Swaps at the interface of a minibinder for an Exiguobacterium DUF3139 protein

The target is a DUF3139 domain-containing protein from Exiguobacterium, possibly shown here as a single domain.

Target sequence: MKRRVWLTTGLLLLIGAYTLFHIDEAHKRQFLQNYLQEHHALSDSSYSSHASITQFGTMFHVTFNDEPDVMYDFFVKRRDGVMHVVYSFNLEQGHGLRDREFETVNYAILDTLFK

Starting minibinder sequence: DVIERVLDKLEEFAKNSKNPEKGARFMEAARKAVEKVETSDDYEEIFEHLKKARFAFNDFAPDVTDDPDELDYFFELFVLFMQLLFERIREKAQ

Predicted structure:
């Protein structure tokens, strides 16, 4: 009986952690959707995405309806409480017409090379 | 050359990392990718070496540092590295 209570409590904690994880993914997905709309005028109806977990944050693999054979990778990550989108090339499933559009030069990083 | 400066910074992380052996393999893959971008006329070969460099990056990344700010800097360095290689490929294609 006491062991069944401990197992039930452990299961509820796992369910809670799973739920919180998916809430976080949904928030990051919404952030990416807003980013693509605001910076690239790409509506969420023009693409599909799926997430994977990495040590650098949540990676979204984005496929646009007009480029179905190409996958674009975007990291959504927090730094000091602020969410960022970082475009990371997808070398596994081609490289597409939008690669250069999504590239953003991090001038802070670039500057560190010359100081 | 900006690519060489990025490689030097990446190598500092590799040598000072928690696993310098994996760091050395990552640097070998990164330098090979630069070599192929510069010398190969076979774009399939070039992209295969870019894939190998990214795989080596993902494999090495857990052993780079315990400092999340340094890890983020390392990640951003690698993103810049890839941007520079793709720009070099586009220049070559013209």
């Amino acid at each position: 009986m006491k062991r069944r209570v401990w197992l039930t409590t452990g299961l509820l904690l796992l369910i809670g952690a799973y739920t919180l994880f998916h809430i976080d993914e949904a928030h990051k997905r919404q952030f990416l959707q807003n980013y693509l709309q605001e910076h690239h005028a790409l509506s969420d109806s023009s693409y599909s995405s799926h997430a994977s977990i990495t040590q650098f944050g949540t990676m979204f693999h984005v496929t646009f309806n007009d480029e179905p054979d190409v996958m674009y990778d975007f990291f959504v990550k927090r730094r000091d409480g602020v969410m960022h989108v970082v475009y990371s090339f997808n070398l596994e499933q081609g490289h597409g017409l939008r690669d250069r559009e999504f590239e953003t030069v991090n001038y802070a990083i670039l500057d560190t090379l010359f100081k | 050359d900006v690519i060489e400066r990025v490689l030097d910074k990446l190598e500092e992380f590799a040598k000072n990392s928690k696993n310098p052996e994996k760091g050395a393999r990552f640097m070998e893959a990164a330098r090979k990718a630069v070599e192929k971008v510069e010398t190969s006329d076979d774009y399939e070969e070039i992209f295969e070496h870019l894939k190998k460099a990214r795989f080596a990056f993902n494999d090495f990344a857990p052993d780079v540092t315990d400092d999340p700010d340094e890890l983020d800097y390392f990640f951003e360095l690698f993103v810049l590295f890839m941007q520079l290689l793709f720009e070099r490929i586009r220049e070559k294609a013209q």

All the structures described here, and every gain, loss or tie, are computed estimates and not laboratory measurements.

What happens when three binder residues change together, R54->K/L77->G/E87->D? The starting sequence is the first working design. In it, R54 on helix 3 forms a salt bridge with target D73, hydrogen-bonds to the backbone of target F89 and packs against target L91. On helix 4, L77 rests on target I109 and E87 pairs with target R100. The variant ranks far worse, so all three residues stay as they were. The model does not settle on a placement for it, so no new contacts can be read. Glycine has no side chain to cover I109, which may contribute, but the three swaps cannot be separated.

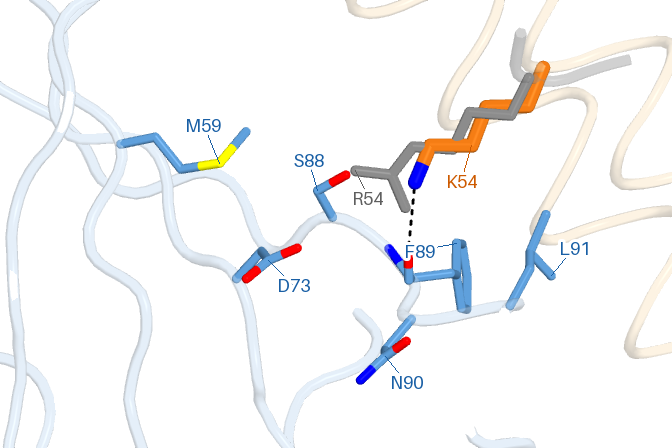
Close-up of R54->K near target D73, F89 and L91, with the old side chain in gray, the new one in orange and the target's residues in blue. Dashes in these pictures mark polar contacts in a single prediction; only those that persist from model to model count as bonds in the text.

Does F47->Y/L50->H/D72->N suit the target any better? On the binder's helix 3, F47 packs on target H95 and L50 on target L91. On helix 4, D72 makes salt bridges with target K77 and R79. This variant scores below the working design, which is kept. Its predicted pose is too uncertain to show what replaces those contacts. One plausible cost is that asparagine carries no charge to answer the two basic target residues, though the other swaps may matter as much.

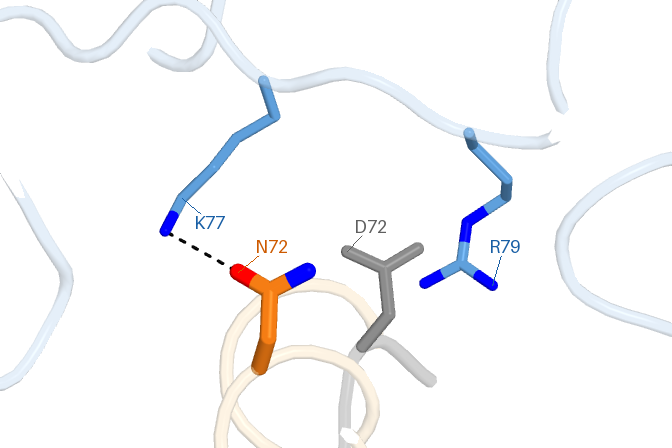
Close-up of D72->N beside target K77 and R79.

How much depends on the charge at binder position 87? E87->S tests this alone, removing the helix 4 glutamate that forms a salt bridge with target R100. The variant ranks level with the working design, and E87 is retained. S87 has no lasting contact with the target, and binder R54 also loses its salt bridge with target D73. The likely reading is that this charge pair, at the end of a larger interface, adds little to the predicted binding.

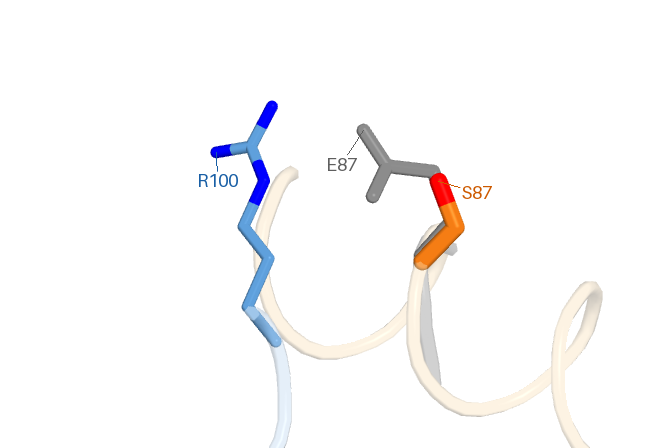
Close-up of E87->S near target R100.

What if L80->K/R90->W puts a charge where there is a greasy side chain, and a broad ring where there is a charge? Both residues are on the binder's helix 4. L80 packs on target L110. R90 lies against target R100, an uncomfortable like-charge neighbor, but also forms a salt bridge with target E103. The variant ranks worse and neither swap is carried forward. No dependable placement emerges for the new side chains. Lysine is a poor match for a greasy leucine, and tryptophan cannot replace arginine's charge; either could contribute.

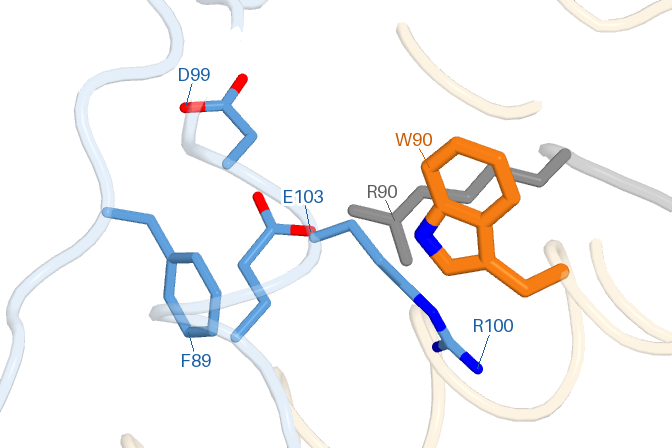
Close-up of R90->W near target F89, D99, R100 and E103.

Can a smaller side chain do the work of binder L77? L77->A trims the helix 4 leucine that packs on target I109. By itself, this swap scores below the working design, so L77 stays. A77 now touches target L113 instead. Binder V2 gains contact with target L110, while V6 and K9 reach target F114; R5 loses its hydrogen bond to the backbone of L113, and both R5 and V6 lose their packing there. Alanine offers less greasy surface than leucine, which probably weakens the fit despite the new contacts.

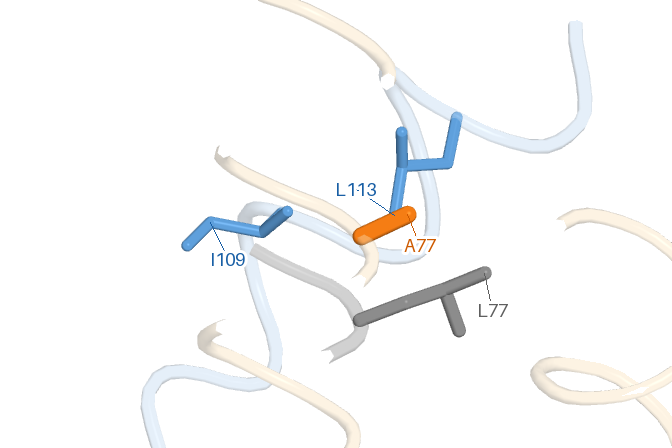
Close-up of L77->A near target I109 and L113.

Can two greasy residues trade shapes, as in L50->F/F86->L? Binder L50, on helix 3, packs on target L91. Binder F86, on helix 4, covers target F89 and L91. The variant ranks worse, and the original pair remains. The prediction gives no reliable view of the new contacts. Both swaps keep the surface greasy, so the drop hints that shape matters here as well as greasiness, but it does not show which swap is responsible.

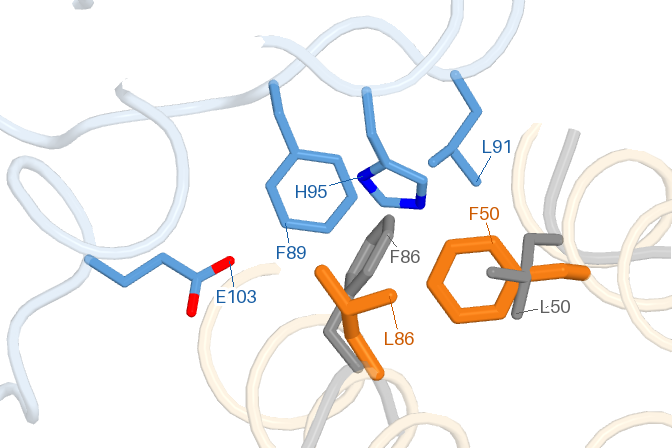
Close-up of L50->F/F86->L near target F89, L91, H95 and E103.

What does proline do in the middle of the binder's helix 3? R54->P replaces the arginine that pairs with target D73, hydrogen-bonds to the backbone of target F89 and packs on target L91. This single swap scores far below the working design, and R54 is kept. The variant has no trustworthy predicted pose. Proline both removes the positive charge and disfavors a regular helix, so either effect, or both, could explain the large loss.

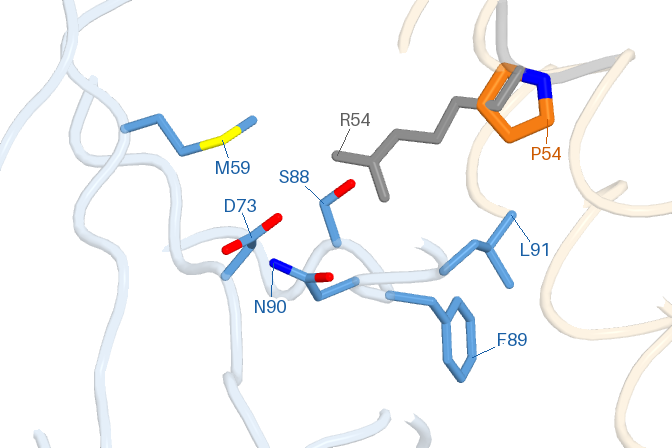
Close-up of R54->P laid onto the earlier design's pose, near target D73, F89 and L91.

Could greasy side chains replace arginines across the interface? R5->V/R54->L/R90->A tests three at once. Binder R5, on helix 1, hydrogen-bonds to the backbone of target L113 and packs on target L113 and F114. R54 has the contacts just described, and R90 pairs with target E103 while sitting close to target R100. The variant ranks far worse, and all three arginines stay. The model cannot place it with confidence. Losing three positive charges, two of them in salt bridges, is a likely cost, but no single swap can be blamed.

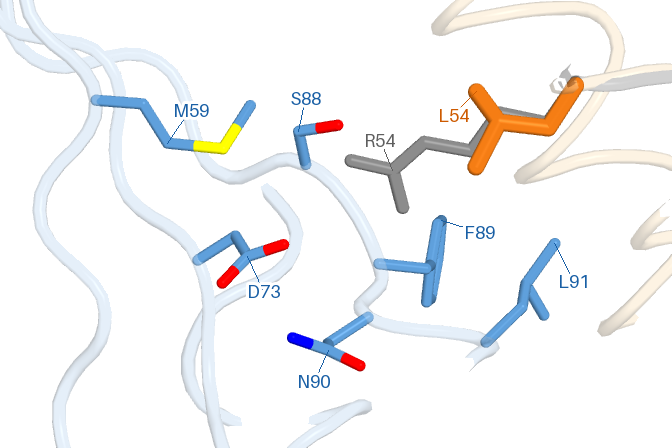
Close-up of R54->L laid onto the earlier design's pose, near target D73, F89 and L91.

Does a little polarity help on helix 3 if helix 4 loses a charge? In A61->S/E87->M, binder A61 starts out packed on target F56, and E87 paired with target R100. The variant scores below the working design and is set aside. S61 keeps its contact with F56 and adds a hydrogen bond to target Q55, while R54 gains one to target S88. M87 only grazes target E103 and V105. The contacts do not account for the drop: two hydrogen bonds are gained, and E87->S already suggests that losing the charge at 87 costs little.

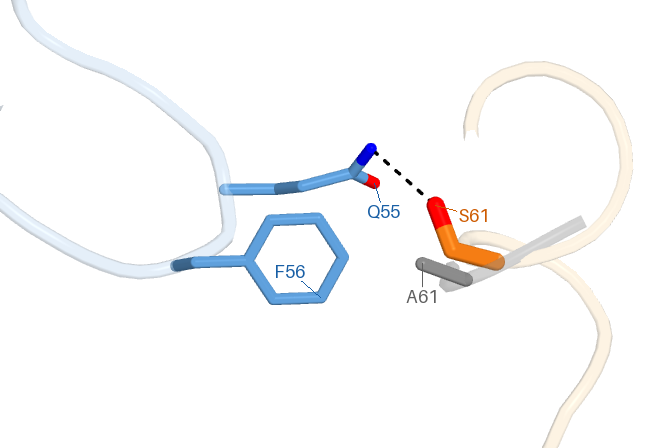
Close-up of A61->S near target Q55 and F56.

What if a greasy ring becomes a polar one? F75->H changes a binder helix 4 residue that packs on target F56, F75 and V86. This lone swap ranks far better, and H75 joins the working design. The new ring still packs on target F56 and F75, gives up V86, and both touches and hydrogen-bonds to target K77. Nearby, binder K51 reaches target E92 and E76 reaches target V86, while R54 loses its salt bridge with target D73. Histidine probably suits this spot because it is aromatic enough for the phenylalanines and polar enough for the lysine.

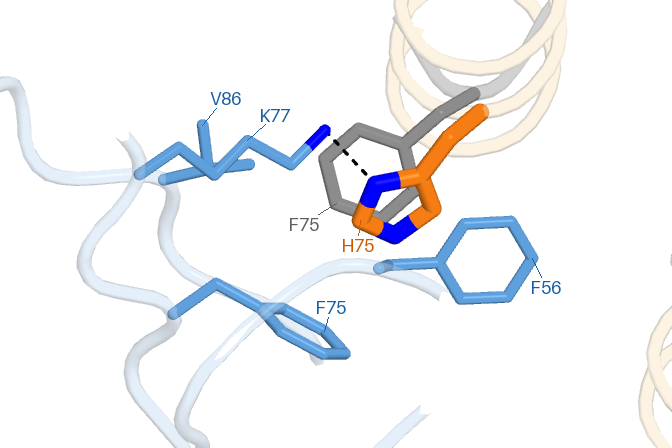
Close-up of F75->H near target F56, F75, K77 and V86.

Can helix 4 become more polar still, with Y73->D/Q83->N? In the working design, binder Y73 packs on target I109 and T112 and hydrogen-bonds to T112. Q83 packs on target F89 and hydrogen-bonds to the backbone of target T104. The variant ranks better, and both swaps are carried forward. D73 forms a salt bridge with target R79, and N83 packs on target E103. Binder D69 also gains contact with R79, including a hydrogen bond from its backbone, and F47 reaches target L91, while R5 and V6 lose contacts with target L113. The new opposite-charge pair at 73 is a plausible help, though the two swaps are not tested apart.

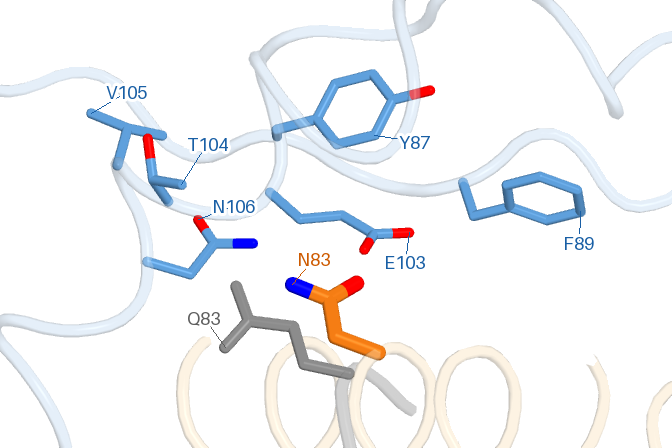
Close-up of Q83->N near target F89, E103, T104 and N106.

What do F47->M/E76->F/E87->R do together? Binder F47, on helix 3, packs on target L91 and H95. On helix 4, E76 hydrogen-bonds to target H84 and packs on H84, V86 and I109, while E87 hydrogen-bonds to target Y107 but sits near the like-charged E103. The variant scores above the working design, and all three swaps are kept. M47 holds on to L91, R87 just brushes Y107, and F76 spreads over target V86, N106, I109 and L113. Binder Y43 gains a hydrogen bond to H95; V6 and K9 shift onto target F114. The wider greasy contact at 76 may help, but the gain belongs to the trio.

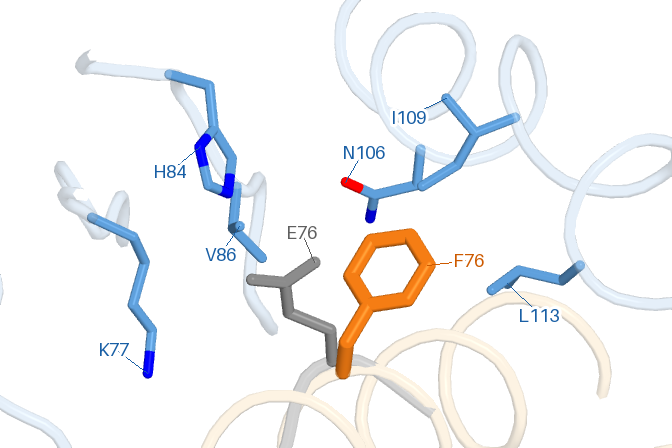
Close-up of E76->F near target H84, V86, N106, I109 and L113.

Is there room for more grease with R54->S/N83->L/L84->F? Binder R54 now packs on target F89 and L91 and pairs with target E92. N83 packs on target E103 and hydrogen-bonds to target N106, and L84 packs on target Y107. The variant ranks far worse, and none of the swaps is adopted. Its pose is not predicted reliably. Serine cannot supply arginine's charge, nor leucine asparagine's hydrogen bond, so either loss may contribute.

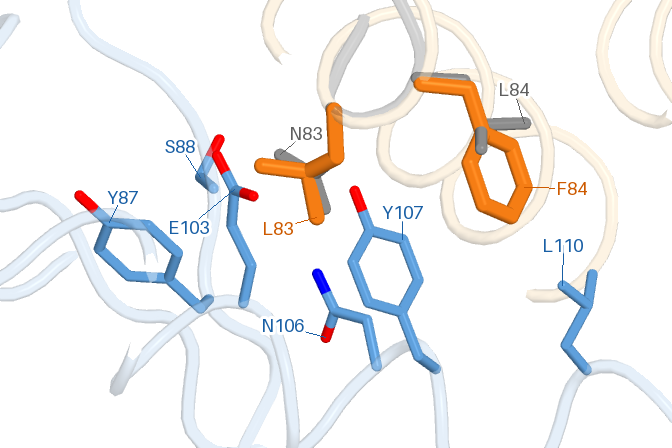
Close-up of N83->L/L84->F laid onto the earlier design's pose, near target E103, N106 and Y107.

Would rings serve better at two helix 4 positions, as in L77->H/N83->F? At this stage binder L77 has no lasting target contact, while N83 packs on target E103 and hydrogen-bonds to target N106. The variant scores far below the working design, which is unchanged. Yet H77 packs on target L113, and F83 touches target F89, E103, N106 and Y107. N83's hydrogen bond is gone, as is the one from binder Y43 to target H95. Those polar losses may matter, but the contacts alone do not explain so large a fall.

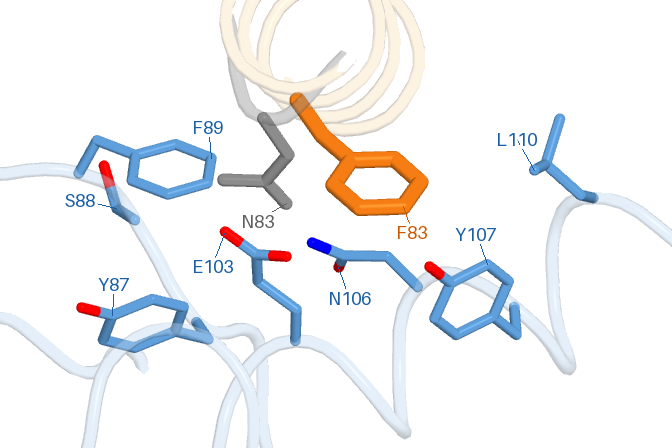
Close-up of N83->F near target F89, E103, N106 and Y107.

Can grease and polarity change places in F57->L/D73->W/F76->N? Binder F57, on helix 3, packs on target F56. On helix 4, D73 pairs with target R79, and F76 covers target V86, N106, I109 and L113. The variant ranks about even with the working design, so the swaps are not taken up. L57 keeps F56, W73 packs on target R79, I109 and T112, and N76 hydrogen-bonds to target K77 while still touching I109. Greasy contact lost at 76 is perhaps balanced by what W73 gains.

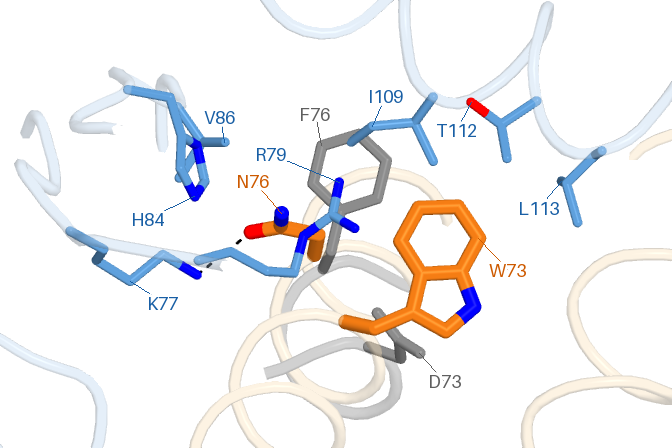
Close-up of D73->W/F76->N near target K77, R79, V86, I109 and L113.

What if two side chains are made more polar or smaller, with N58->S/F76->Q? On the binder's helix 3, N58 hydrogen-bonds to target Q55 through both its backbone and its side chain. F76 has the broad greasy contact described above. The variant ranks worse, and both original residues stay. S58 keeps only the backbone hydrogen bond, and Q76 keeps V86 and I109 but loses N106 and L113. New polar contacts appear elsewhere, including a salt bridge from binder D72 to target R79. The lost contacts at 58 and 76 fit the decline, though their shares are unknown.

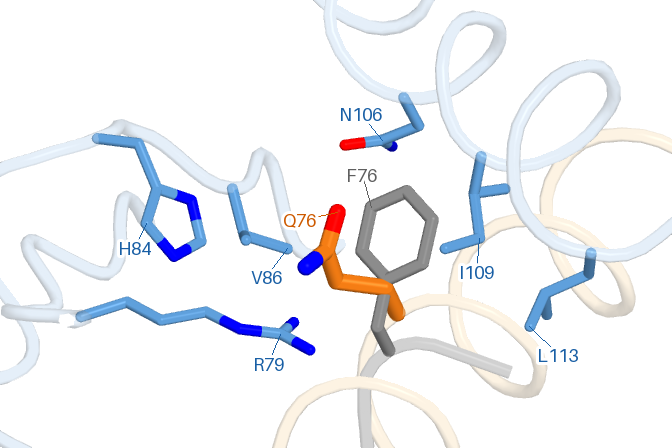
Close-up of F76->Q near target V86, N106, I109 and L113.

The overall best is therefore the working design carrying F47->M, Y73->D, F75->H, E76->F, Q83->N and E87->R. It ranks far better than the starting sequence in these predictions.

Final minibinder sequence: DVIERVLDKLEEFAKNSKNPEKGARFMEAARKAVEKVETSDDYEEIMEHLKKARFAFNDFAPDVTDDPDELDDFHFLFVLFMNLLFRRIREKAQ

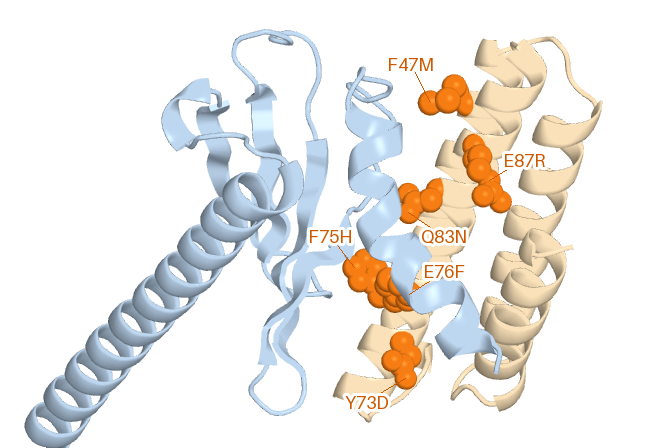
The whole final complex, with the target in pale blue, the binder in pale orange and the side chains that differ from the start as orange spheres.

What does this target want from a binder? The predictions favor helices 3 and 4 that mix greasy cover with well-placed polar groups. The clearest lesson is at binder 75, where histidine alone brings a large gain by serving target F56, F75 and K77 together. Position 54 favors arginine: proline alone is heavily penalized, and lysine, leucine and serine each appear in variants that fall far behind. Position 77 favors leucine over alanine, even though its direct contact varies between designs.

Other lessons carry more doubt because swaps came together. Acidic residues at 69, 72 and 73 suit the basic patch of target K77 and R79, although tryptophan at 73 belongs to a variant that ties. Phenylalanine at 76 covers target V86, I109 and L113 well; glutamine there accompanies a loss, asparagine a tie. Asparagine at 83 looks preferable to leucine or phenylalanine, and leucine at 50 and phenylalanine at 86 are best left alone near target L91. Position 87 seems tolerant. The predictions advise against proline within helix 3, against giving up the arginine at 54, and against assuming that more contacts mean a better design.